The target is a Rhodococcus protein, LuxR family transcriptional regulator (Modular protein).

Target sequence: MTTASLDHLRPPQIHAVPGQAHPMARGLRRPHLSPREIEVLLHWLRCDSKNEVAAGLFLSIGTVNTHLARIRTKYRDVGRSAPTKAALVARAVQDGLIELHEL

Starting binder: SERLRRLLIQIVYDEIREASKEETEEAQQLIDMAEEIISGPTDEEEFIERAKKFLDRALDFFDRVQ

Predicted complex (target, then binder):
Amino acid sequence: MTTASLDHLRPPQIHAVPGQAHPMARGLRRPHLSPREIEVLLHWLRCDSKNEVAAGLFLSIGTVNTHLARIRTKYRDVGRSAPTKAALVARAVQDGLIELHEL
Amino acid sequence: SERLRRLLIQIVYDEIREASKEETEEAQQLIDMAEEIISGPTDEEEFIERAKKFLDRALDFFDRVQ
């Protein structure tokens, strides 16, 4: 029975729920966001406050912040820093995770 | 798209000006582009397209000046 050891030789990828075949227009590296991180990110991009994200996902504010920090770290690790919400929105649009008309 | 307008304002006043301590020609071009998009009376489709181009260029700038 083969296990995850062979799988770690493949680059793990975001299983892009909306952008699976979406082309990376400029050869940009994609961060490896977990499904939970994508869920938190998309809620954060659509909400005006972290309180709304926390309420909608049944998480504490602290847990929301922890997820957002990990998301920012993963973007920074691929050379595409996103230190603010504005930058995160722009990165998510770049990656096809959300469309501007949805905002 | 009020959120998109707020996004552009935030990028102009908090990110581009802070990241570009010296007034470079590229930083000023990005600021001008954003301000024109924010204040211009455009239809929503044109606004979205110009905002998308602006965001792409602004991120490229941030990656180079960090």

All structures here, and all verdicts on whether a mutation helps, hurts or leaves binding alone, are computed rather than measured.

What does D63Y do, near the end of the binder's third helix?

Result: It is predicted to destabilize the complex. D63 forms a salt bridge with the target's R91, and the tyrosine mutant has no reliable bound structure. A bulky, neutral ring cannot supply that charge pairing, which probably explains the loss. The starting binder remains the working design.

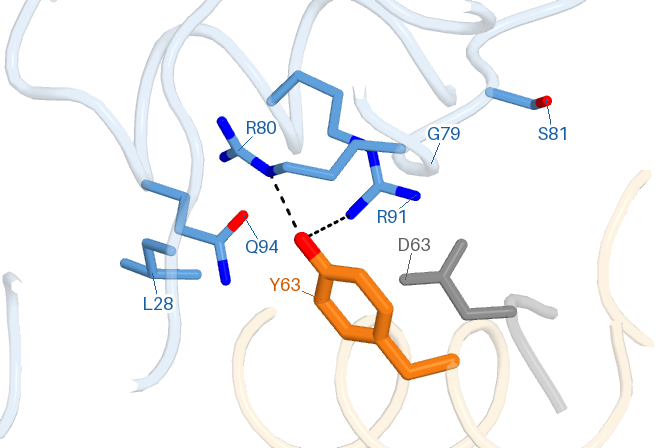
D63Y near target residues R80, S81 and R91, with the old side chain in gray, the new one in orange and the target's residues in blue. Each close-up shows one of several predicted models, with close polar atoms joined by dashes; only those that persist from model to model count as bonds in the text.

How does L55G, in the middle of the same helix, fare?

Result: The prediction is a less stable complex. L55 rests against the target's A90 and L100, while the glycine version cannot be placed with confidence. Glycine removes the whole nonpolar side chain and tends to loosen helices, so both packing and fold may suffer. The leucine stays.

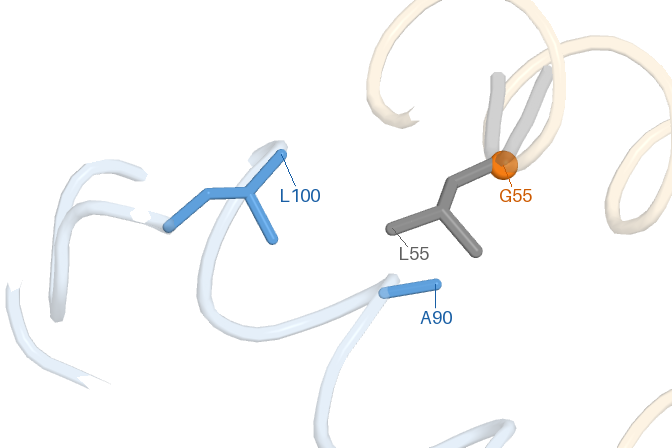
L55G beside the target's A90 and L100.

What about L59I/D63E, also on helix 3?

Result: The pair is predicted to destabilize the complex and is dropped. L59 lies against the target's A90, R91 and Q94, and D63 pairs with R91; no dependable binding mode emerges for the mutant. Isoleucine branches closer to the backbone than leucine, and glutamate reaches farther than aspartate. Either could spoil a close fit, even with the chemistry conserved.

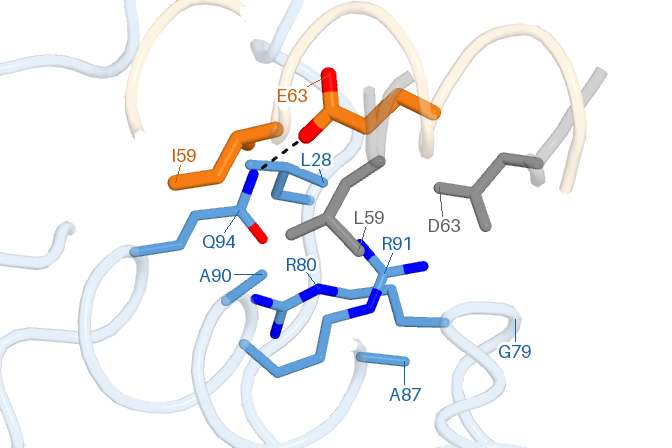
L59I/D63E with the target's A90, R91 and Q94.

Over on helix 1, what is the effect of R3Q?

Result: Predicted stability is essentially unchanged. R3 makes a salt bridge to the target's D48, hydrogen-bonds to the backbone of R46, and touches R46 and L103. Glutamine keeps only the L103 contact, while the binder's E15 gains a hydrogen bond to the backbone of target A87. That gain may compensate, or R3 may matter less than it appears to. The working design keeps R3.

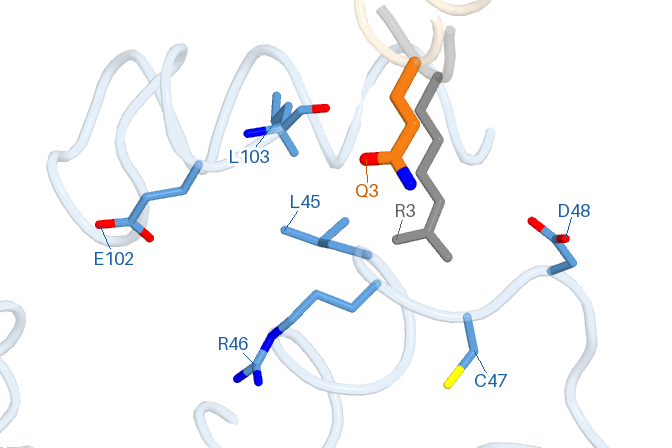
R3Q next to the target's R46, D48 and L103.

What happens with R6L/D56I/L59V, spread over helices 1 and 3?

Result: Together they are predicted to destabilize the complex, and none is kept. R6 had a salt bridge to the target's D48, D56 only grazed R26 and Q94, and L59 sat against A90, R91 and Q94. The mutant's position on the target is uncertain. Losing a charge pair and shortening a packing side chain are both plausible causes.

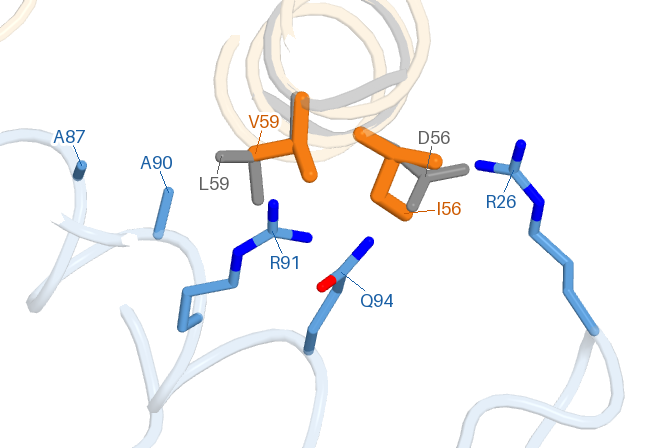
L59V and D56I laid onto the earlier design's pose, near the target's R26, A90, R91 and Q94.

How does the binder respond to S1M/I48S/L55W, at its N-terminus and on helix 3?

Result: Computed stability falls, so the working design stands. S1 hardly reached the target's L103, but I48 leaned on L100 and H101, and L55 on A90 and L100. No trustworthy complex emerges for the mutant. Serine may be too small and polar for this greasy patch, or tryptophan too large; the two cannot be separated here.

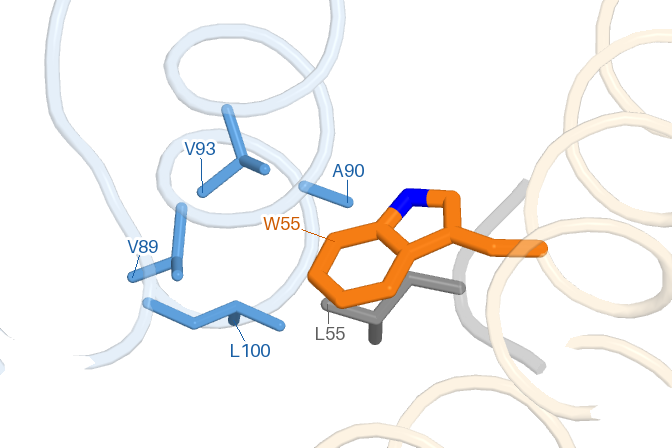
L55W among the target's V89, A90, V93 and L100.

What comes of V12I/I38L, on helices 1 and 2?

Result: This mutant is predicted to stabilize the complex and becomes the working design. Neither original residue has a lasting contact with the target. L38 still has none, but I12, one carbon larger than valine, meets the target's A86.

The binder also shifts its seat. S1 gains a backbone-to-backbone hydrogen bond with target L103, and R5 settles against L100 and hydrogen-bonds to the backbone of H101. Meanwhile R3 lets go of R46 and D48. The benefit may lie in this rearrangement as a whole, and neither mutation can be credited alone.

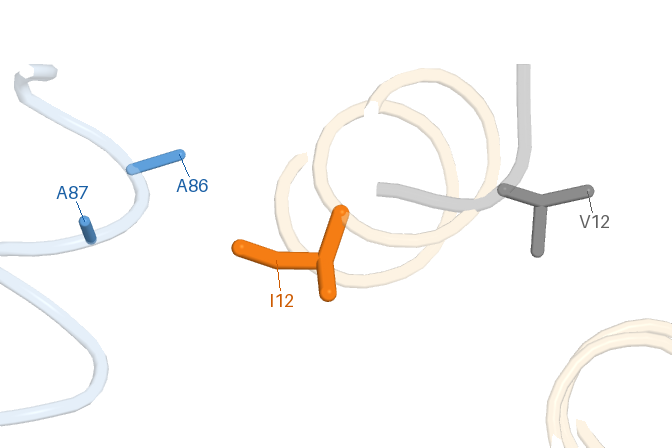
V12I near the target's A86 and A87, with the old binder laid onto the new pose.

What does L4M/I48L/K52F do, on helices 1 and 3?

Result: It too is predicted to stabilize the complex, and all three mutations carry forward. M4 just brushes the target's L103, as leucine did, and the binder's L48 keeps the contacts with L100 and H101. Position 52 changes partners: lysine lay against L100, whereas phenylalanine covers V93 and Q94. The binder's D56 also gains a salt bridge to target R26. An aromatic ring should suit a valine surface well, though its share of the gain is not isolated.

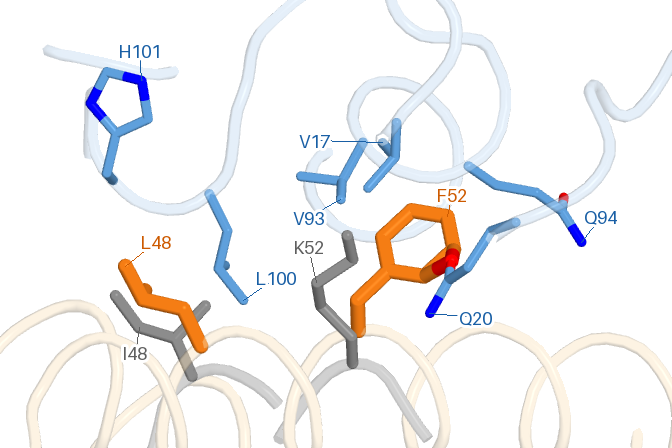
K52F and I48L with the target's V93, Q94, L100 and H101.

And S1I, at the binder's N-terminus?

Result: The complex is predicted to be strongly destabilized, so serine stays. The backbone hydrogen bond from S1 to the target's L103 disappears, leaving isoleucine in only glancing contact. M4 moves against L103, but the distant salt bridge between binder D56 and target R26 is lost. Isoleucine has the same backbone groups as serine, so its bulk presumably acts indirectly, by nudging the binder out of position.

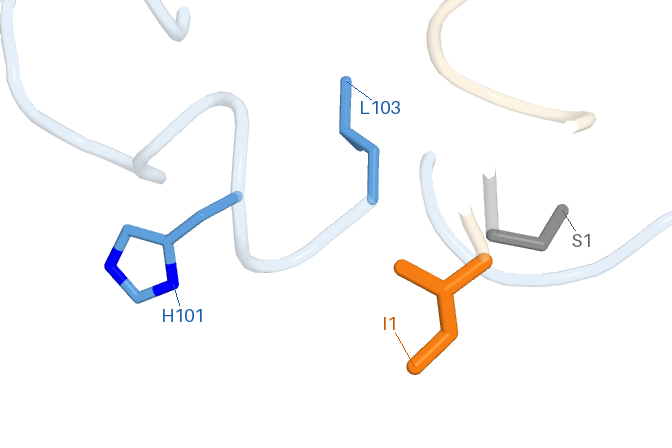
S1I beside the target's H101 and L103.

Along helix 3, how does L48A/F52L/L59V turn out?

Result: A large drop in stability is predicted, and the mutant is set aside. The binder's L48 covered target L100 and H101, F52 covered V93 and Q94, and L59 met A90, R91 and Q94. With all three made smaller, no convincing bound arrangement is found. The helix probably no longer fills the space along this face of the target.

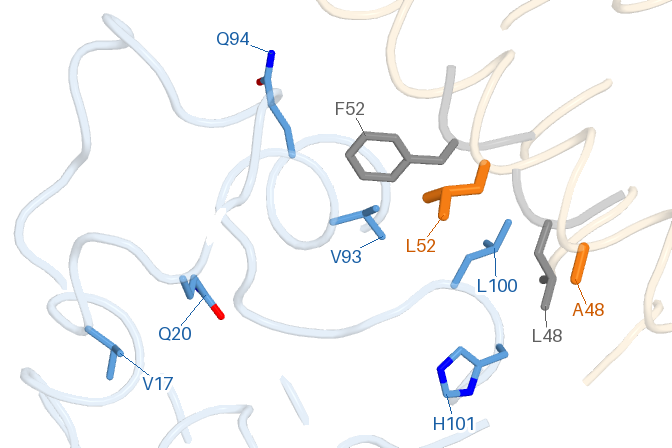
F52L and L48A near the target's V93, Q94, L100 and H101.

What is the effect of D56E, on the same helix?

Result: This single mutation is predicted to destabilize the complex severely. In the working design, D56 forms a salt bridge with the target's R26 and a hydrogen bond with Q94. The glutamate version has no reliable placement. Since the charge is the same, the extra methylene likely carries the carboxylate past the spot where it can serve both partners. D56 is retained.

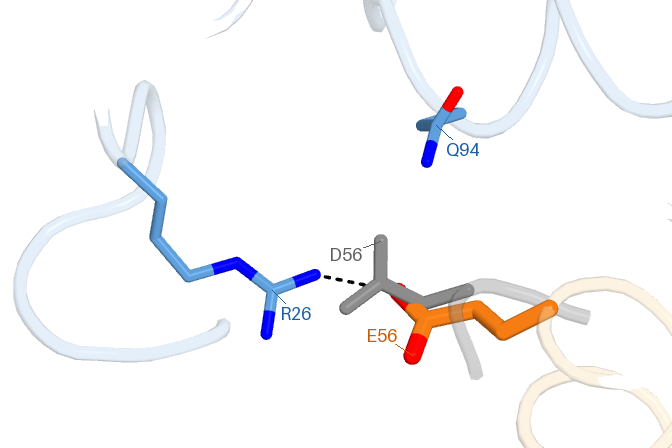
D56E with the target's R26 and Q94.

What about L59N, one turn farther along?

Result: The computed complex is far less stable, and L59 stays. Leucine nestles against the target's A90, R91 and Q94, while the asparagine mutant cannot be confidently positioned. Asparagine is roughly similar in shape but polar, so the site seems to need a nonpolar surface. The earlier mutants carrying isoleucine or valine here also lost ground, although each had other mutations.

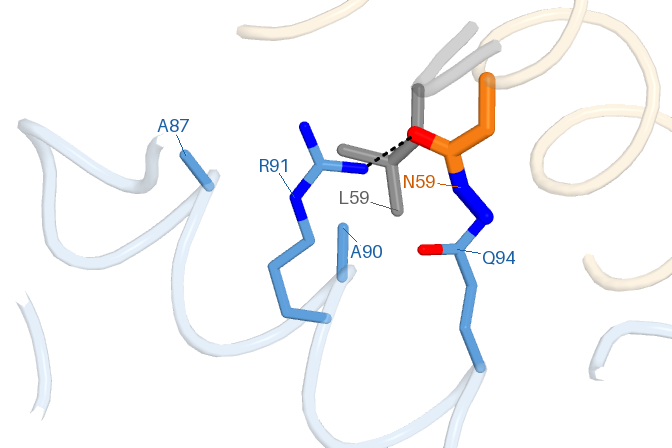
L59N among the target's A87, A90, R91 and Q94.

How does E49K/K53H/D63N, all on helix 3, compare?

Result: It is predicted to destabilize the complex greatly and is discarded. E49 and K53 have no persistent target contacts, whereas D63 pairs with the target's R91. The mutant yields no dependable bound structure. Neutralizing D63 is the natural suspect, in line with D63Y, but the other two mutations could also disturb the helix or its charge balance.

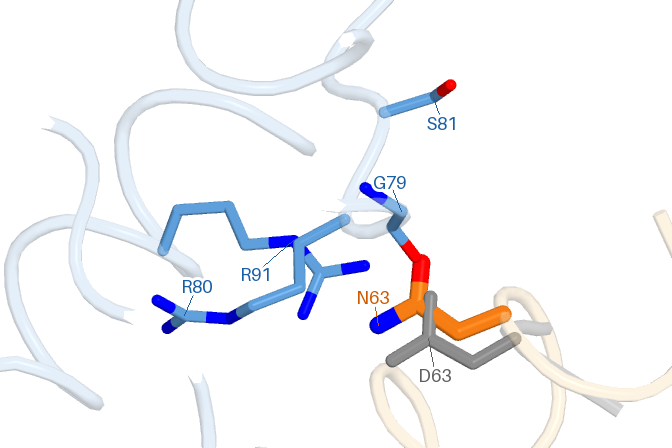
D63N laid onto the earlier design's pose, near the target's R80, S81 and R91.

Back on helix 1, what does M4R do?

Result: Arginine is predicted to stabilize the complex, giving a new working design. Methionine only skimmed the target's L103. R4 lies against that residue, forms a salt bridge with target D48 and hydrogen-bonds to the backbone of R46. These are the partners R3 had before the binder shifted. Arginine seems well matched to the site, with a long stem for the leucine and a charged, hydrogen-donating tip for the polar groups.

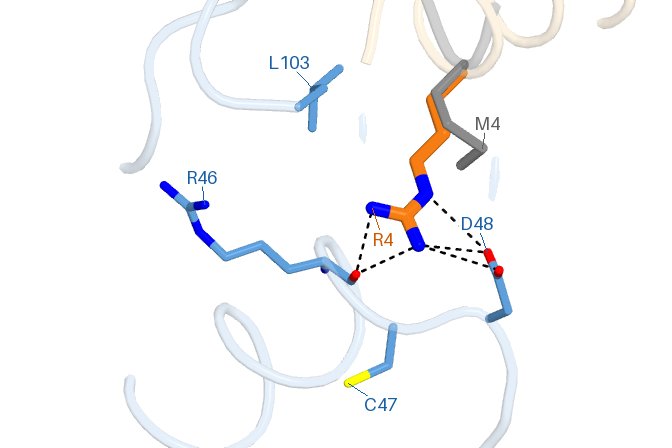
M4R with the target's R46, D48 and L103.

What happens with R4K/L48V/F52L, across helices 1 and 3?

Result: Predicted stability falls sharply, and the working design is unchanged. K4 keeps the salt bridge to target D48 and the L103 contact, but loses the hydrogen bond to R46. The binder's V48 reaches L100 but no longer H101. L52 leaves V93 and Q94 for L100, and the binder's L55 loses its own contact with L100. Each substitution is conservative, yet each gives up something, and the losses probably add up.

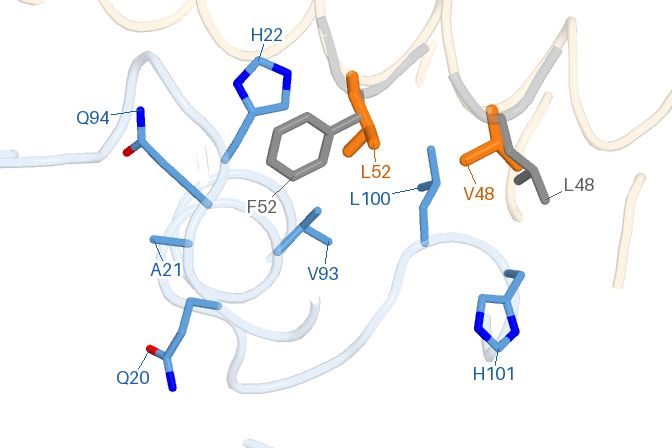
F52L and L48V near the target's V93, Q94, L100 and H101.

What comes of S1K/L48P/L55D, at the N-terminus and on helix 3?

Result: The trio is predicted to destabilize the complex heavily and is not kept. S1 had supplied the backbone hydrogen bond to target L103, and the binder's L48 and L55 covered L100, H101 and A90 between them. How the mutant would sit is unresolved. Proline disrupts helices and aspartate puts a charge against nonpolar surface, so either could be responsible, as could the larger residue at position 1.

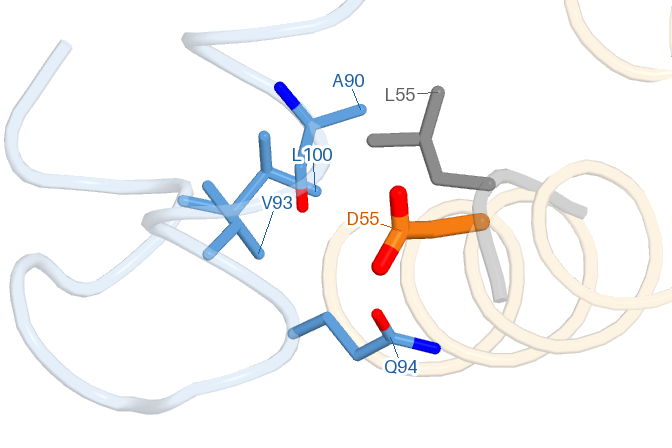
L55D laid onto the earlier design's pose, beside the target's A90, V93 and L100.

How does F52W, on helix 3, fare?

Result: The predicted complex is about as stable as before. Phenylalanine lies over the target's V93 and Q94, while tryptophan contacts Q20 instead. One contact appears to substitute for the others, suggesting room for a larger ring but no advantage in it. F52 remains in the working design.

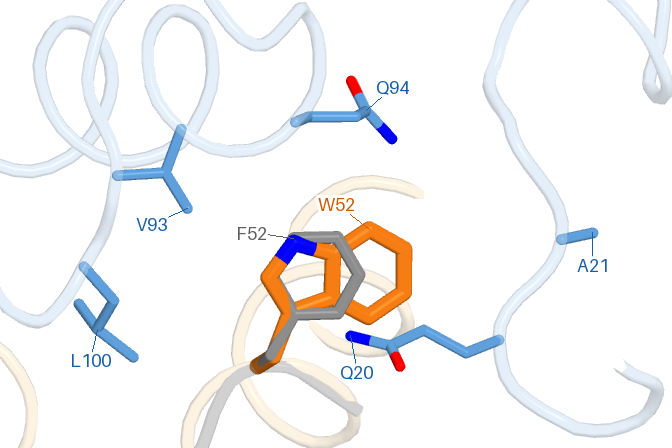
F52W with the target's Q20, V93 and Q94.

What does I11G/E15D/E23G do, in helix 1 and the loop after it?

Result: The combination is predicted to stabilize the complex and is adopted. G11 gives up most of isoleucine's contact with the target's A86. D15 keeps glutamate's hydrogen bond to T84 and also fits against that residue, while position 23 has no lasting target contact either way. The binder's R4 gains a contact with target R46. Smaller side chains may let helix 1 settle closer, but the contacts do not clearly explain the gain or assign it to one mutation.

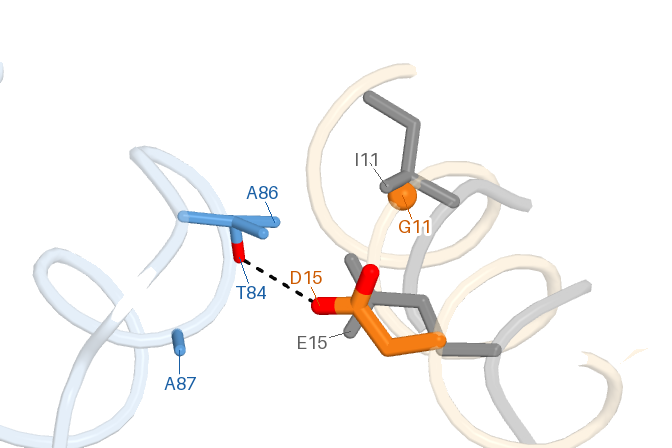
E15D and I11G near the target's T84, A86 and A87.

That mutant is the best design overall, predicted to form a far more stable complex than the starting binder, with a confidently modelled interface. It carries L4R/I11G/V12I/E15D/E23G/I38L/I48L/K52F.

Final binder: SERRRRLLIQGIYDDIREASKEGTEEAQQLIDMAEEILSGPTDEEEFLERAFKFLDRALDFFDRVQ

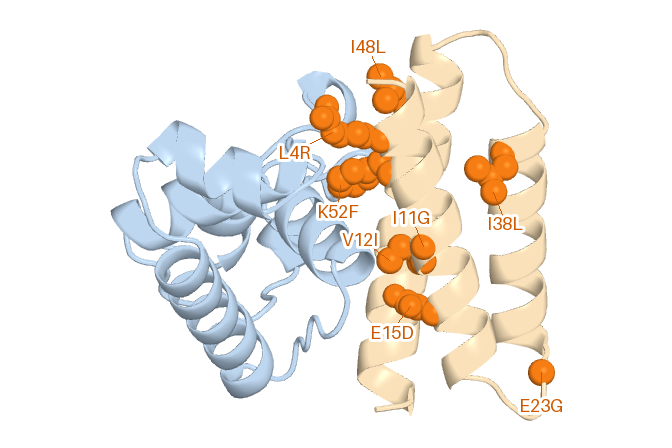
The whole final complex, with the target in pale blue, the binder in pale orange and side chains that differ from the start as orange spheres.

For this target, the predictions favor two helices that cover a nonpolar patch and pair with the charges around it. On binder helix 3, that means leucines at 48, 55 and 59 and an aromatic ring at 52, together covering the target's A90, V93, L100 and neighbors. Aspartates at binder positions 56 and 63 meet the target's R26 and R91, and at 56 length appears to matter as well as charge.

At the other end of the binder, the predictions favor a small serine at position 1, whose backbone bonds to target L103, and an arginine at 4 that reaches target R46, D48 and L103. In the final model, the binder's R5 engages L100, H101 and L103, its L8 and I12 cover the area around A86, and its D15 hydrogen-bonds to T84.

The predictions argue against shrinking the nonpolar side chains of helix 3 or making them polar, lengthening D56, removing the charge at 63, and putting a bulky residue at position 1.